# Side-chain substitutions in a nanobody against a DUF4363 protein

The target is a DUF4363 domain-containing protein from a Pyrinomonadaceae bacterium, and the sequence shown may be one domain of it.

Target: MKKLLLPIALLSCLAFAGCSKDAEIESFITEFETVTQTMTSKIESGDAEGAKKVFDEKKESLKASWDGIKGARGFQVSEESKKKLMASVTKNVTALSGAVMKGAMKGGNANDMKSLLKEYQDIFKM

Starting nanobody: QVQLQESGGGLVQAGGSLRLSCAASGSISGFVAMGWYRQAPGKQREFVAISVVELIFYAGSVKGRFTISRDNAKNTVYLQMNSLEPEDTAVYYCNVHRADGEYWGQGTQVTVSA

The site is mostly helical. It combines nonpolar residues such as Trp66, Met86, Val89, Val93 and Phe124 with polar Thr90, Thr94, Ser97 and Gln121, along with Lys118 and the loop residue Lys125. Nanobody positions are numbered sequentially, without an antibody numbering scheme.

All structures and binding effects here are model predictions, and experiments might show otherwise. Each variant is compared with the baseline, the best design up to that point, initially the starting nanobody.

## Ala33 to Lys

Changing Ala33 to Lys in CDR1 is predicted to diminish binding. The alanine only grazes the target's Thr94, and the lysine variant has no reliable binding pose. A long, charged side chain may be hard to accommodate there.

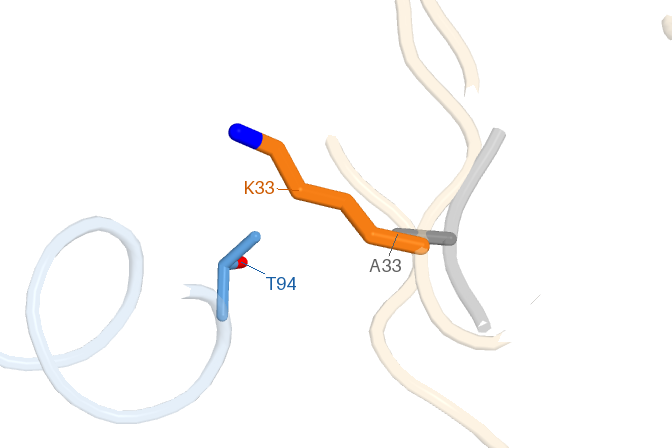
Ala33 to Lys near Thr94, laid onto the earlier pose, with the old side chain gray, the new one orange and target residues blue. Dashes in these pictures mark polar contacts in a single prediction; some don't hold up in repeat predictions, and the text doesn't count them.

## Ala99 to Val and Gly101 to Pro

These CDR3 substitutions give a predicted gain and enter the baseline. Position 99 trades contact with the target's Met101 for Gly98, whose lack of a side chain may leave room for valine. Position 101 makes no lasting contact before or after, though proline may stiffen the loop.

Elsewhere, the binder's Phe57 reaches Trp66, while Glu54 gains a backbone hydrogen bond to Gln121 and loses its salt bridge to Lys125. The binder's Glu46 also nears the like-charged target Glu79. Neither substitution can be credited alone.

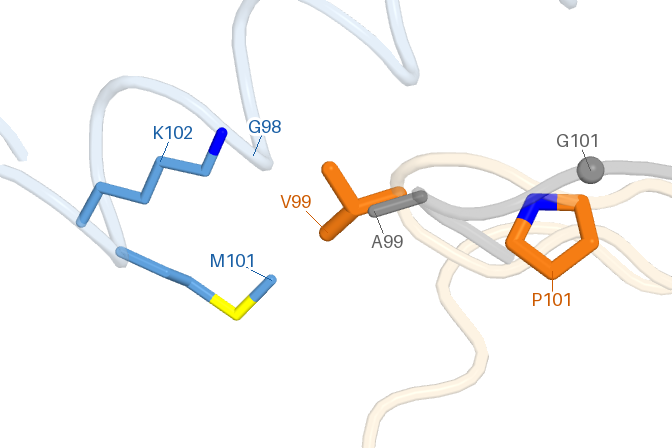
Ala99 to Val and Gly101 to Pro near target Gly98, Met101 and Lys102, with the old binder laid onto the new pose.

## Val32 to Tyr and His97 to Leu

This variant is expected to be a weaker binder. In CDR1, Val32 rests against the target's Thr94, which tyrosine only brushes. In CDR3, Leu97 keeps the histidine's contact with Thr90 and adds Lys91. The binder's Phe31 gains Ser97 and Met101, but the Glu54 hydrogen bond to Gln121 and the Phe57 contact with Phe124 disappear. The new contacts apparently fail to repay these CDR2 losses.

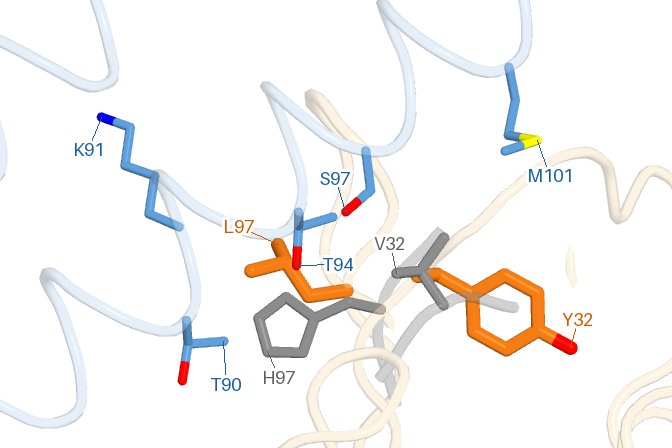
Val32 to Tyr and His97 to Leu with target Thr90, Lys91, Thr94, Ser97 and Met101.

## Phe57 to Ile

A large predicted loss follows from Phe57 to Ile. This CDR2 ring lies against the target's Trp66, Met86, Val89 and Phe124, whereas the isoleucine variant cannot be placed with confidence. Nonpolar character alone seems insufficient, probably because a broad aromatic face is needed to span the patch.

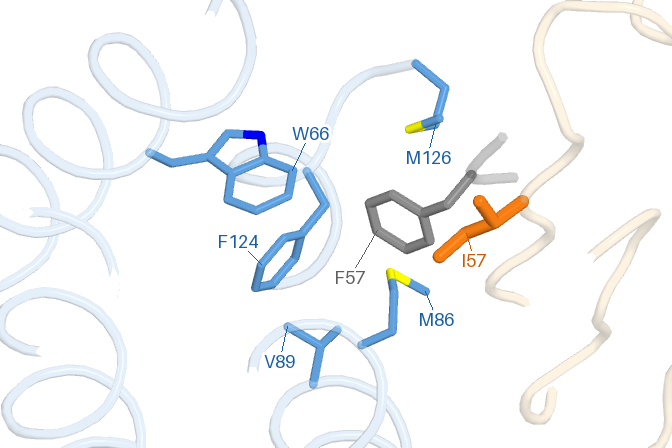
Phe57 to Ile beside target Trp66, Met86, Val89 and Phe124.

## Ile50 to Val and Glu54 to Tyr

Together, these CDR2 substitutions are predicted to destabilize the complex severely. In the baseline, Ile50 touches the target's Thr90, and Glu54 forms a salt bridge with Lys118 and a backbone hydrogen bond to Gln121. No dependable pose remains. Valine shortens one side chain and tyrosine removes the other's charge, so either could be responsible.

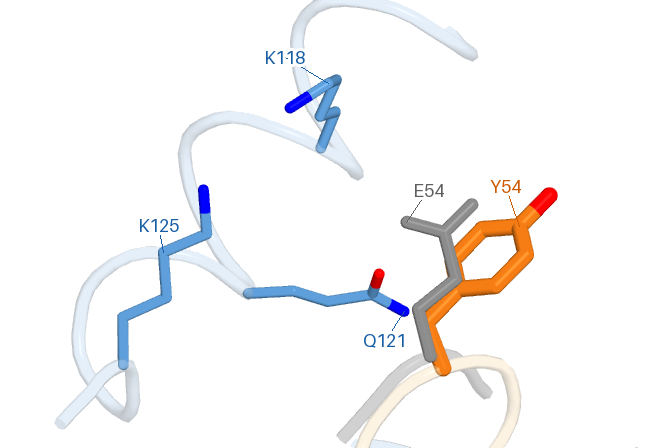
Glu54 to Tyr near target Lys118, Gln121 and Lys125.

## Ile50 to Lys and Phe57 to Val

This pair is predicted to diminish binding sharply, leaving the pose uncertain. Lysine brings charge to where Ile50 meets the target's Thr90, and valine removes the ring that covers Trp66, Met86, Val89 and Phe124. Given the isoleucine result at position 57, losing the ring could be explanation enough.

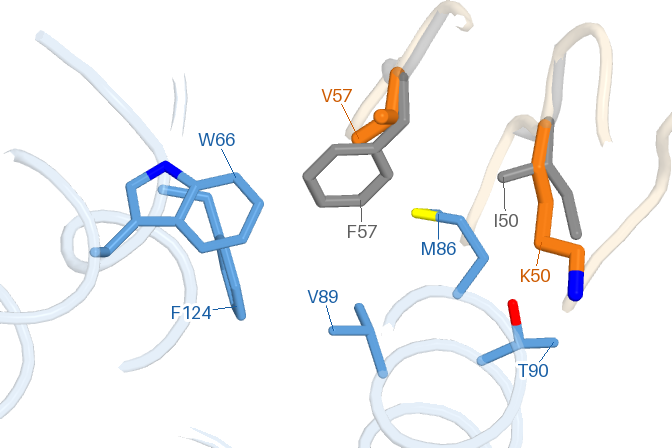
Ile50 to Lys and Phe57 to Val, laid onto the earlier pose, with target Trp66, Met86, Val89, Thr90 and Phe124.

## Leu55 to Ile and Arg98 to Ile

The variant with both isoleucines is expected to be a much weaker binder. Leu55 in CDR2 sits against the target's Gln121 and Phe124, while Arg98 in CDR3 skims Thr94. With the binding mode now unresolved, the cause could be branching nearer the backbone at 55, the lost charge at 98, or both.

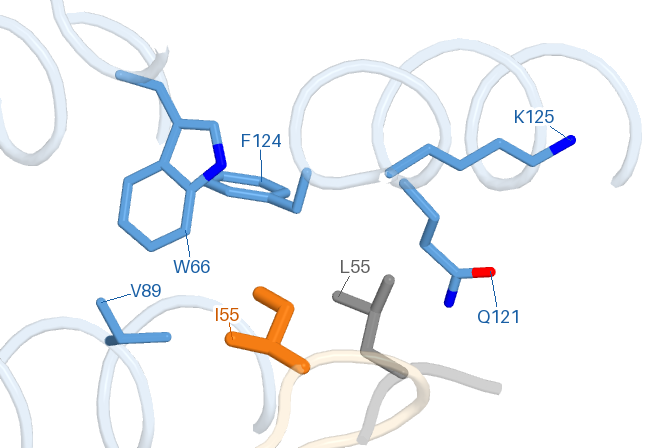
Leu55 to Ile near target Gln121, Phe124 and Lys125.

## Val52 to Ile

Val52 to Ile is predicted to boost binding and is carried forward. This CDR2 residue keeps its contact with the target's Val93 and now also reaches Thr90. The extra carbon plausibly fills space along the helix while preserving the branched, nonpolar shape.

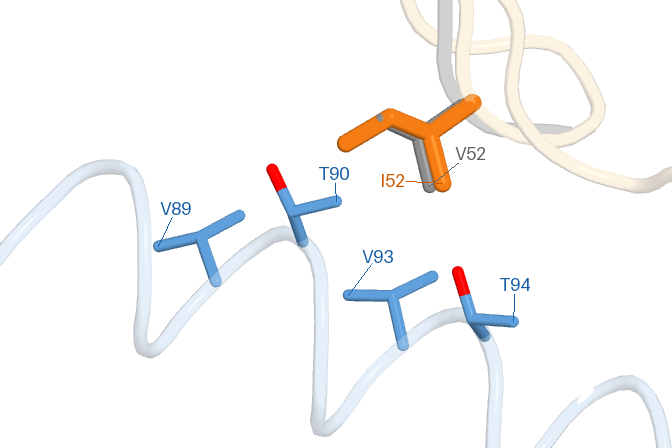
Val52 to Ile with target Val89, Thr90, Val93 and Thr94.

## Gly30 to Ala and Leu55 to Phe

The result is a large predicted loss, without a trustworthy pose. Gly30 in CDR1 has no stable target contact, whereas Leu55 fits against Gln121, Phe124 and Lys125. A rigid ring may be too bulky there, although the alanine's role is untested.

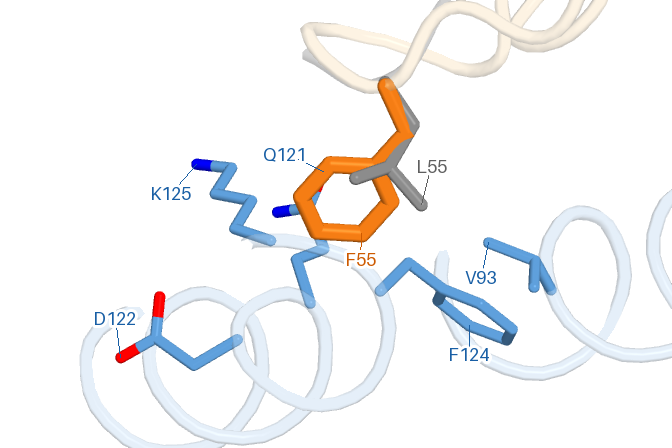
Gly30 to Ala's partner substitution, Leu55 to Phe, laid onto the earlier pose near target Gln121, Phe124 and Lys125.

## Gly30 to Gln and Leu55 to Gly

These substitutions are predicted to destabilize the complex greatly, and no clear pose emerges. Glutamine replaces a residue with no regular contact, while glycine deletes the side chain that meets the target's Gln121, Phe124 and Lys125. That deletion is the likelier cause, though it is not isolated.

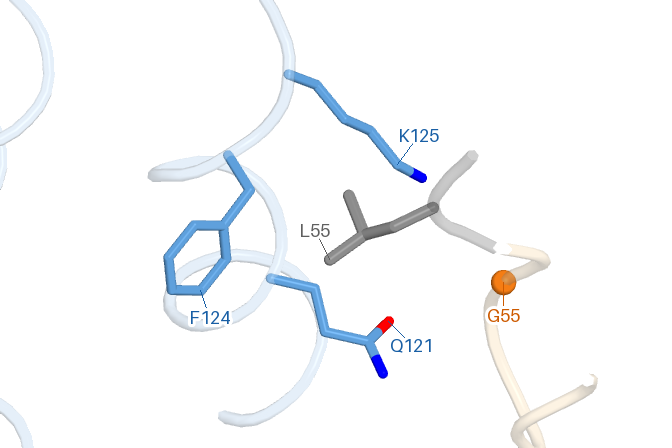
Leu55 to Gly beside target Gln121, Phe124 and Lys125.

## Leu55 to Asp

On its own, Leu55 to Asp is predicted to diminish binding drastically. The leucine's contacts give way to an uncertain pose. Although the target's Lys125 is close, a carboxylate is probably costly to bury against Phe124.

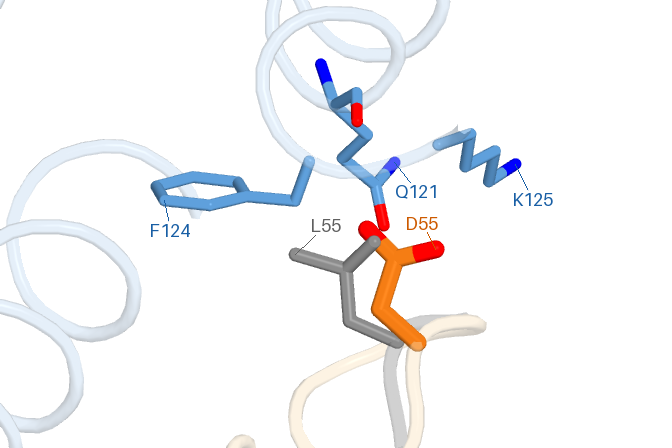
Leu55 to Asp, laid onto the earlier pose, with target Gln121, Phe124 and Lys125.

## Leu55 to His and His97 to Gln

A far weaker binder is expected from this combination, which has no well-defined pose. Histidine puts a polar ring where leucine meets the target's Phe124, and glutamine replaces the ring that touches Thr90. Their separate costs cannot be read from this variant.

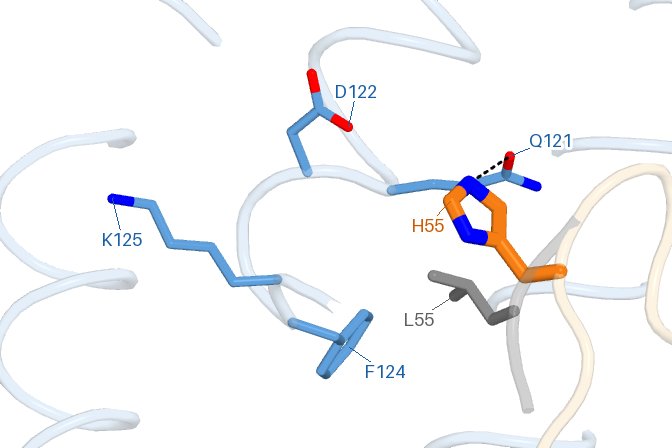
Leu55 to His near target Gln121, Asp122, Phe124 and Lys125.

## Leu55 to Asp and Arg98 to Ser

This pairing brings a steep predicted loss and no convincing pose. Serine replaces an arginine in only glancing contact with the target's Thr94, and it does not rescue the aspartate at 55. Since aspartate alone has a similar effect, little is learned about position 98.

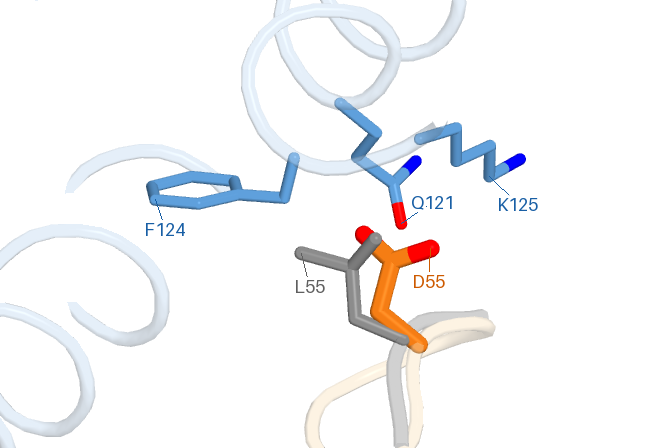
Leu55 to Asp, laid onto the earlier pose, beside target Gln121, Phe124 and Lys125.

## Val32 to Asn

Predicted binding is essentially unchanged by Val32 to Asn, and the baseline keeps valine. The valine touches the target's Thr94 and Ser97, while asparagine holds no consistent contact, suggesting that these valine contacts contribute little.

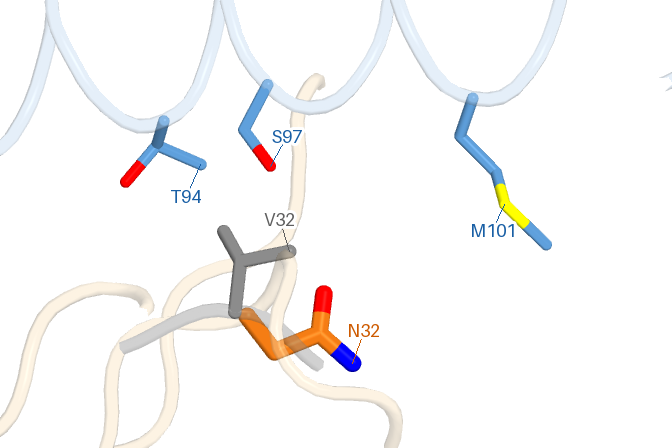
Val32 to Asn with target Thr94, Ser97 and Met101.

## Gly30 to Ser and Asp100 to Gly

This pair is predicted to stabilize the complex and joins the baseline. Neither CDR1 position 30 nor CDR3 position 100 engages the target steadily, before or after, and the binder's Gln44 loses a hydrogen bond to Lys83. The contacts do not explain the result, which may reflect altered loop conformations.

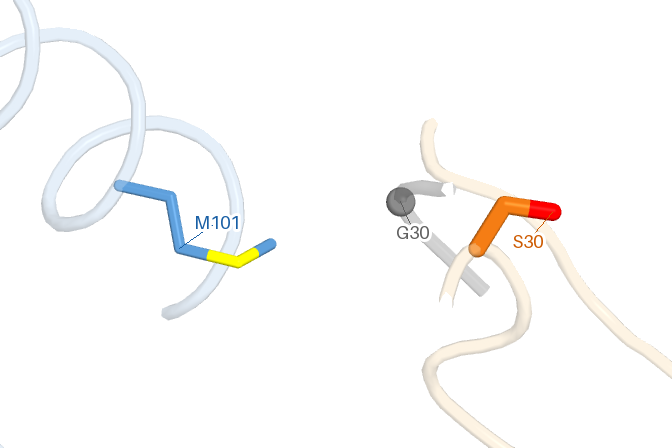
Gly30 to Ser with target Met101.

## Val32 to Pro

Val32 to Pro yields a predicted gain and is retained. In the current baseline the valine has no persistent contact, whereas proline settles against the target's Thr94. Its compact ring may also restrain CDR1 in a suitable shape.

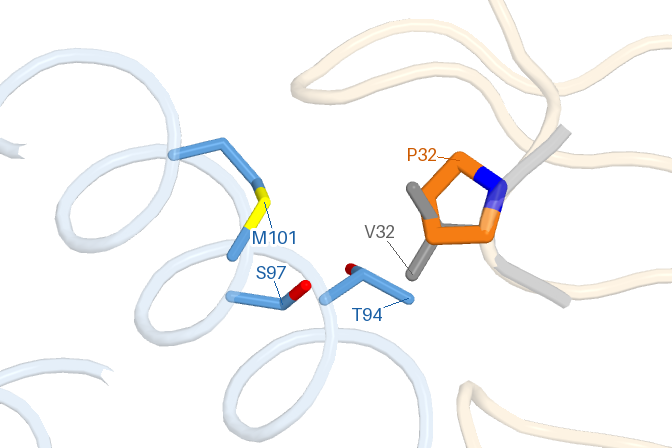
Val32 to Pro near target Thr94, Ser97 and Met101.

## Val53 to Asp

With Val53 to Asp in CDR2, the nanobody is expected to be a weaker binder. Valine leans on the target's Gln121, and aspartate instead hydrogen-bonds to Ser97 and Gln121. However, neighboring Glu54 loses both its Lys118 salt bridge and its backbone hydrogen bond to Gln121. The new bonds seem to cost more than they return.

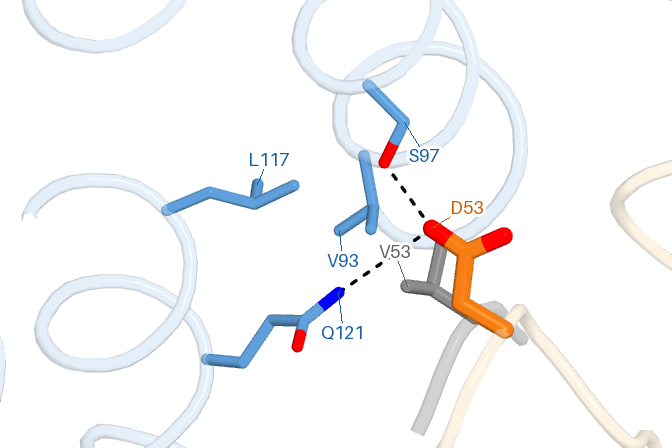
Val53 to Asp with target Val93, Ser97, Leu117 and Gln121.

## Val53 to Pro

Proline at position 53 is predicted to destabilize the complex severely. The valine's contact with the target's Gln121 is replaced by no credible pose. Proline restricts the backbone and removes an amide hydrogen, which may distort the turn carrying Glu54 and Leu55.

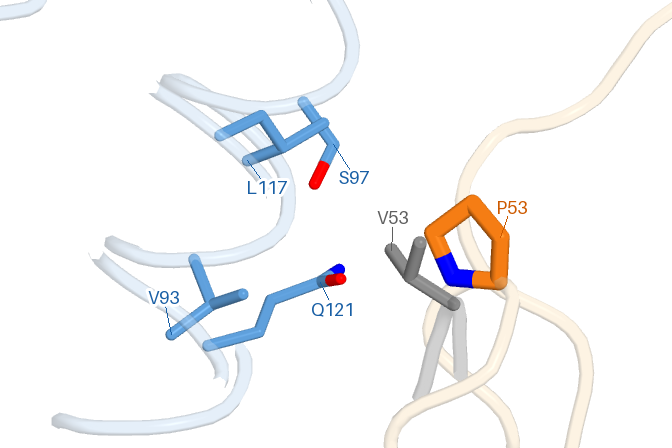
Val53 to Pro beside target Val93, Ser97, Leu117 and Gln121.

## Leu55 to His

As a single substitution, Leu55 to His produces a large predicted loss. Leucine nestles against the target's Gln121, Phe124 and Lys125, while histidine leaves the pose in doubt. A flat, polar ring apparently cannot replace that aliphatic fit.

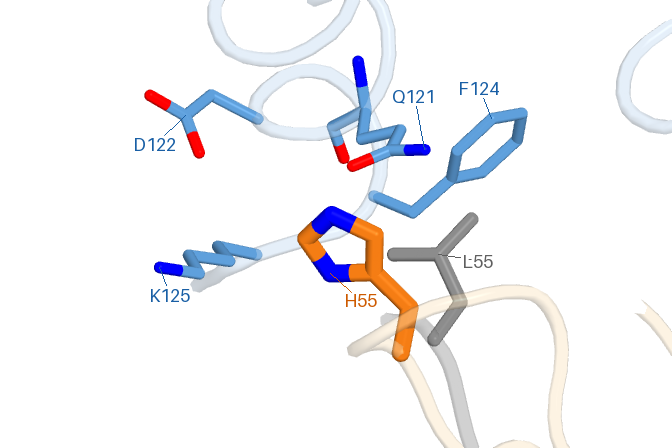
Leu55 to His with target Gln121, Asp122, Phe124 and Lys125.

## The final design and what the target favors

The best design combines Gly30 to Ser, Val32 to Pro, Val52 to Ile, Ala99 to Val, Asp100 to Gly and Gly101 to Pro. It is expected to be a much stronger binder than the starting nanobody, and its interface is modelled with confidence.

Final nanobody: QVQLQESGGGLVQAGGSLRLSCAASGSISSFPAMGWYRQAPGKQREFVAISIVELIFYAGSVKGRFTISRDNAKNTVYLQMNSLEPEDTAVYYCNVHRVGPEYWGQGTQVTVSA

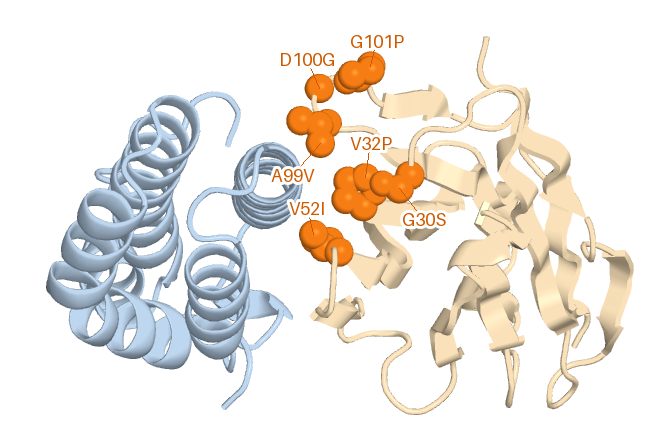
The final complex, with the target pale blue, the binder pale orange and side chains that differ from the start as orange spheres.

The predictions favor an interface carried by CDR2. They call for an aromatic Phe57 against the target's Trp66, Met86, Val89 and Phe124, and for Leu55 against Gln121, Phe124 and Lys125. Branched, nonpolar Ile52 covers Val89, Thr90 and Val93, and Val53 meets Gln121. Acidic Glu54 pairs with Lys118 and Lys125 in the final model and keeps a backbone hydrogen bond to Gln121, although its charge is never tested alone.

Around this core, compact side chains are favored, with Pro32 at the target's Thr94 and, less certainly, Val99 at Gly98. The binder's His97 meets Thr90, and framework Phe47 meets Met86.

The predictions argue against lysine at 33, aspartate or proline at 53, and smaller aliphatic residues at 57. Every variant that replaces Leu55 fares much worse, with aspartate and histidine each sufficient alone. New contacts are also disfavored when they come at the expense of those CDR2 already makes.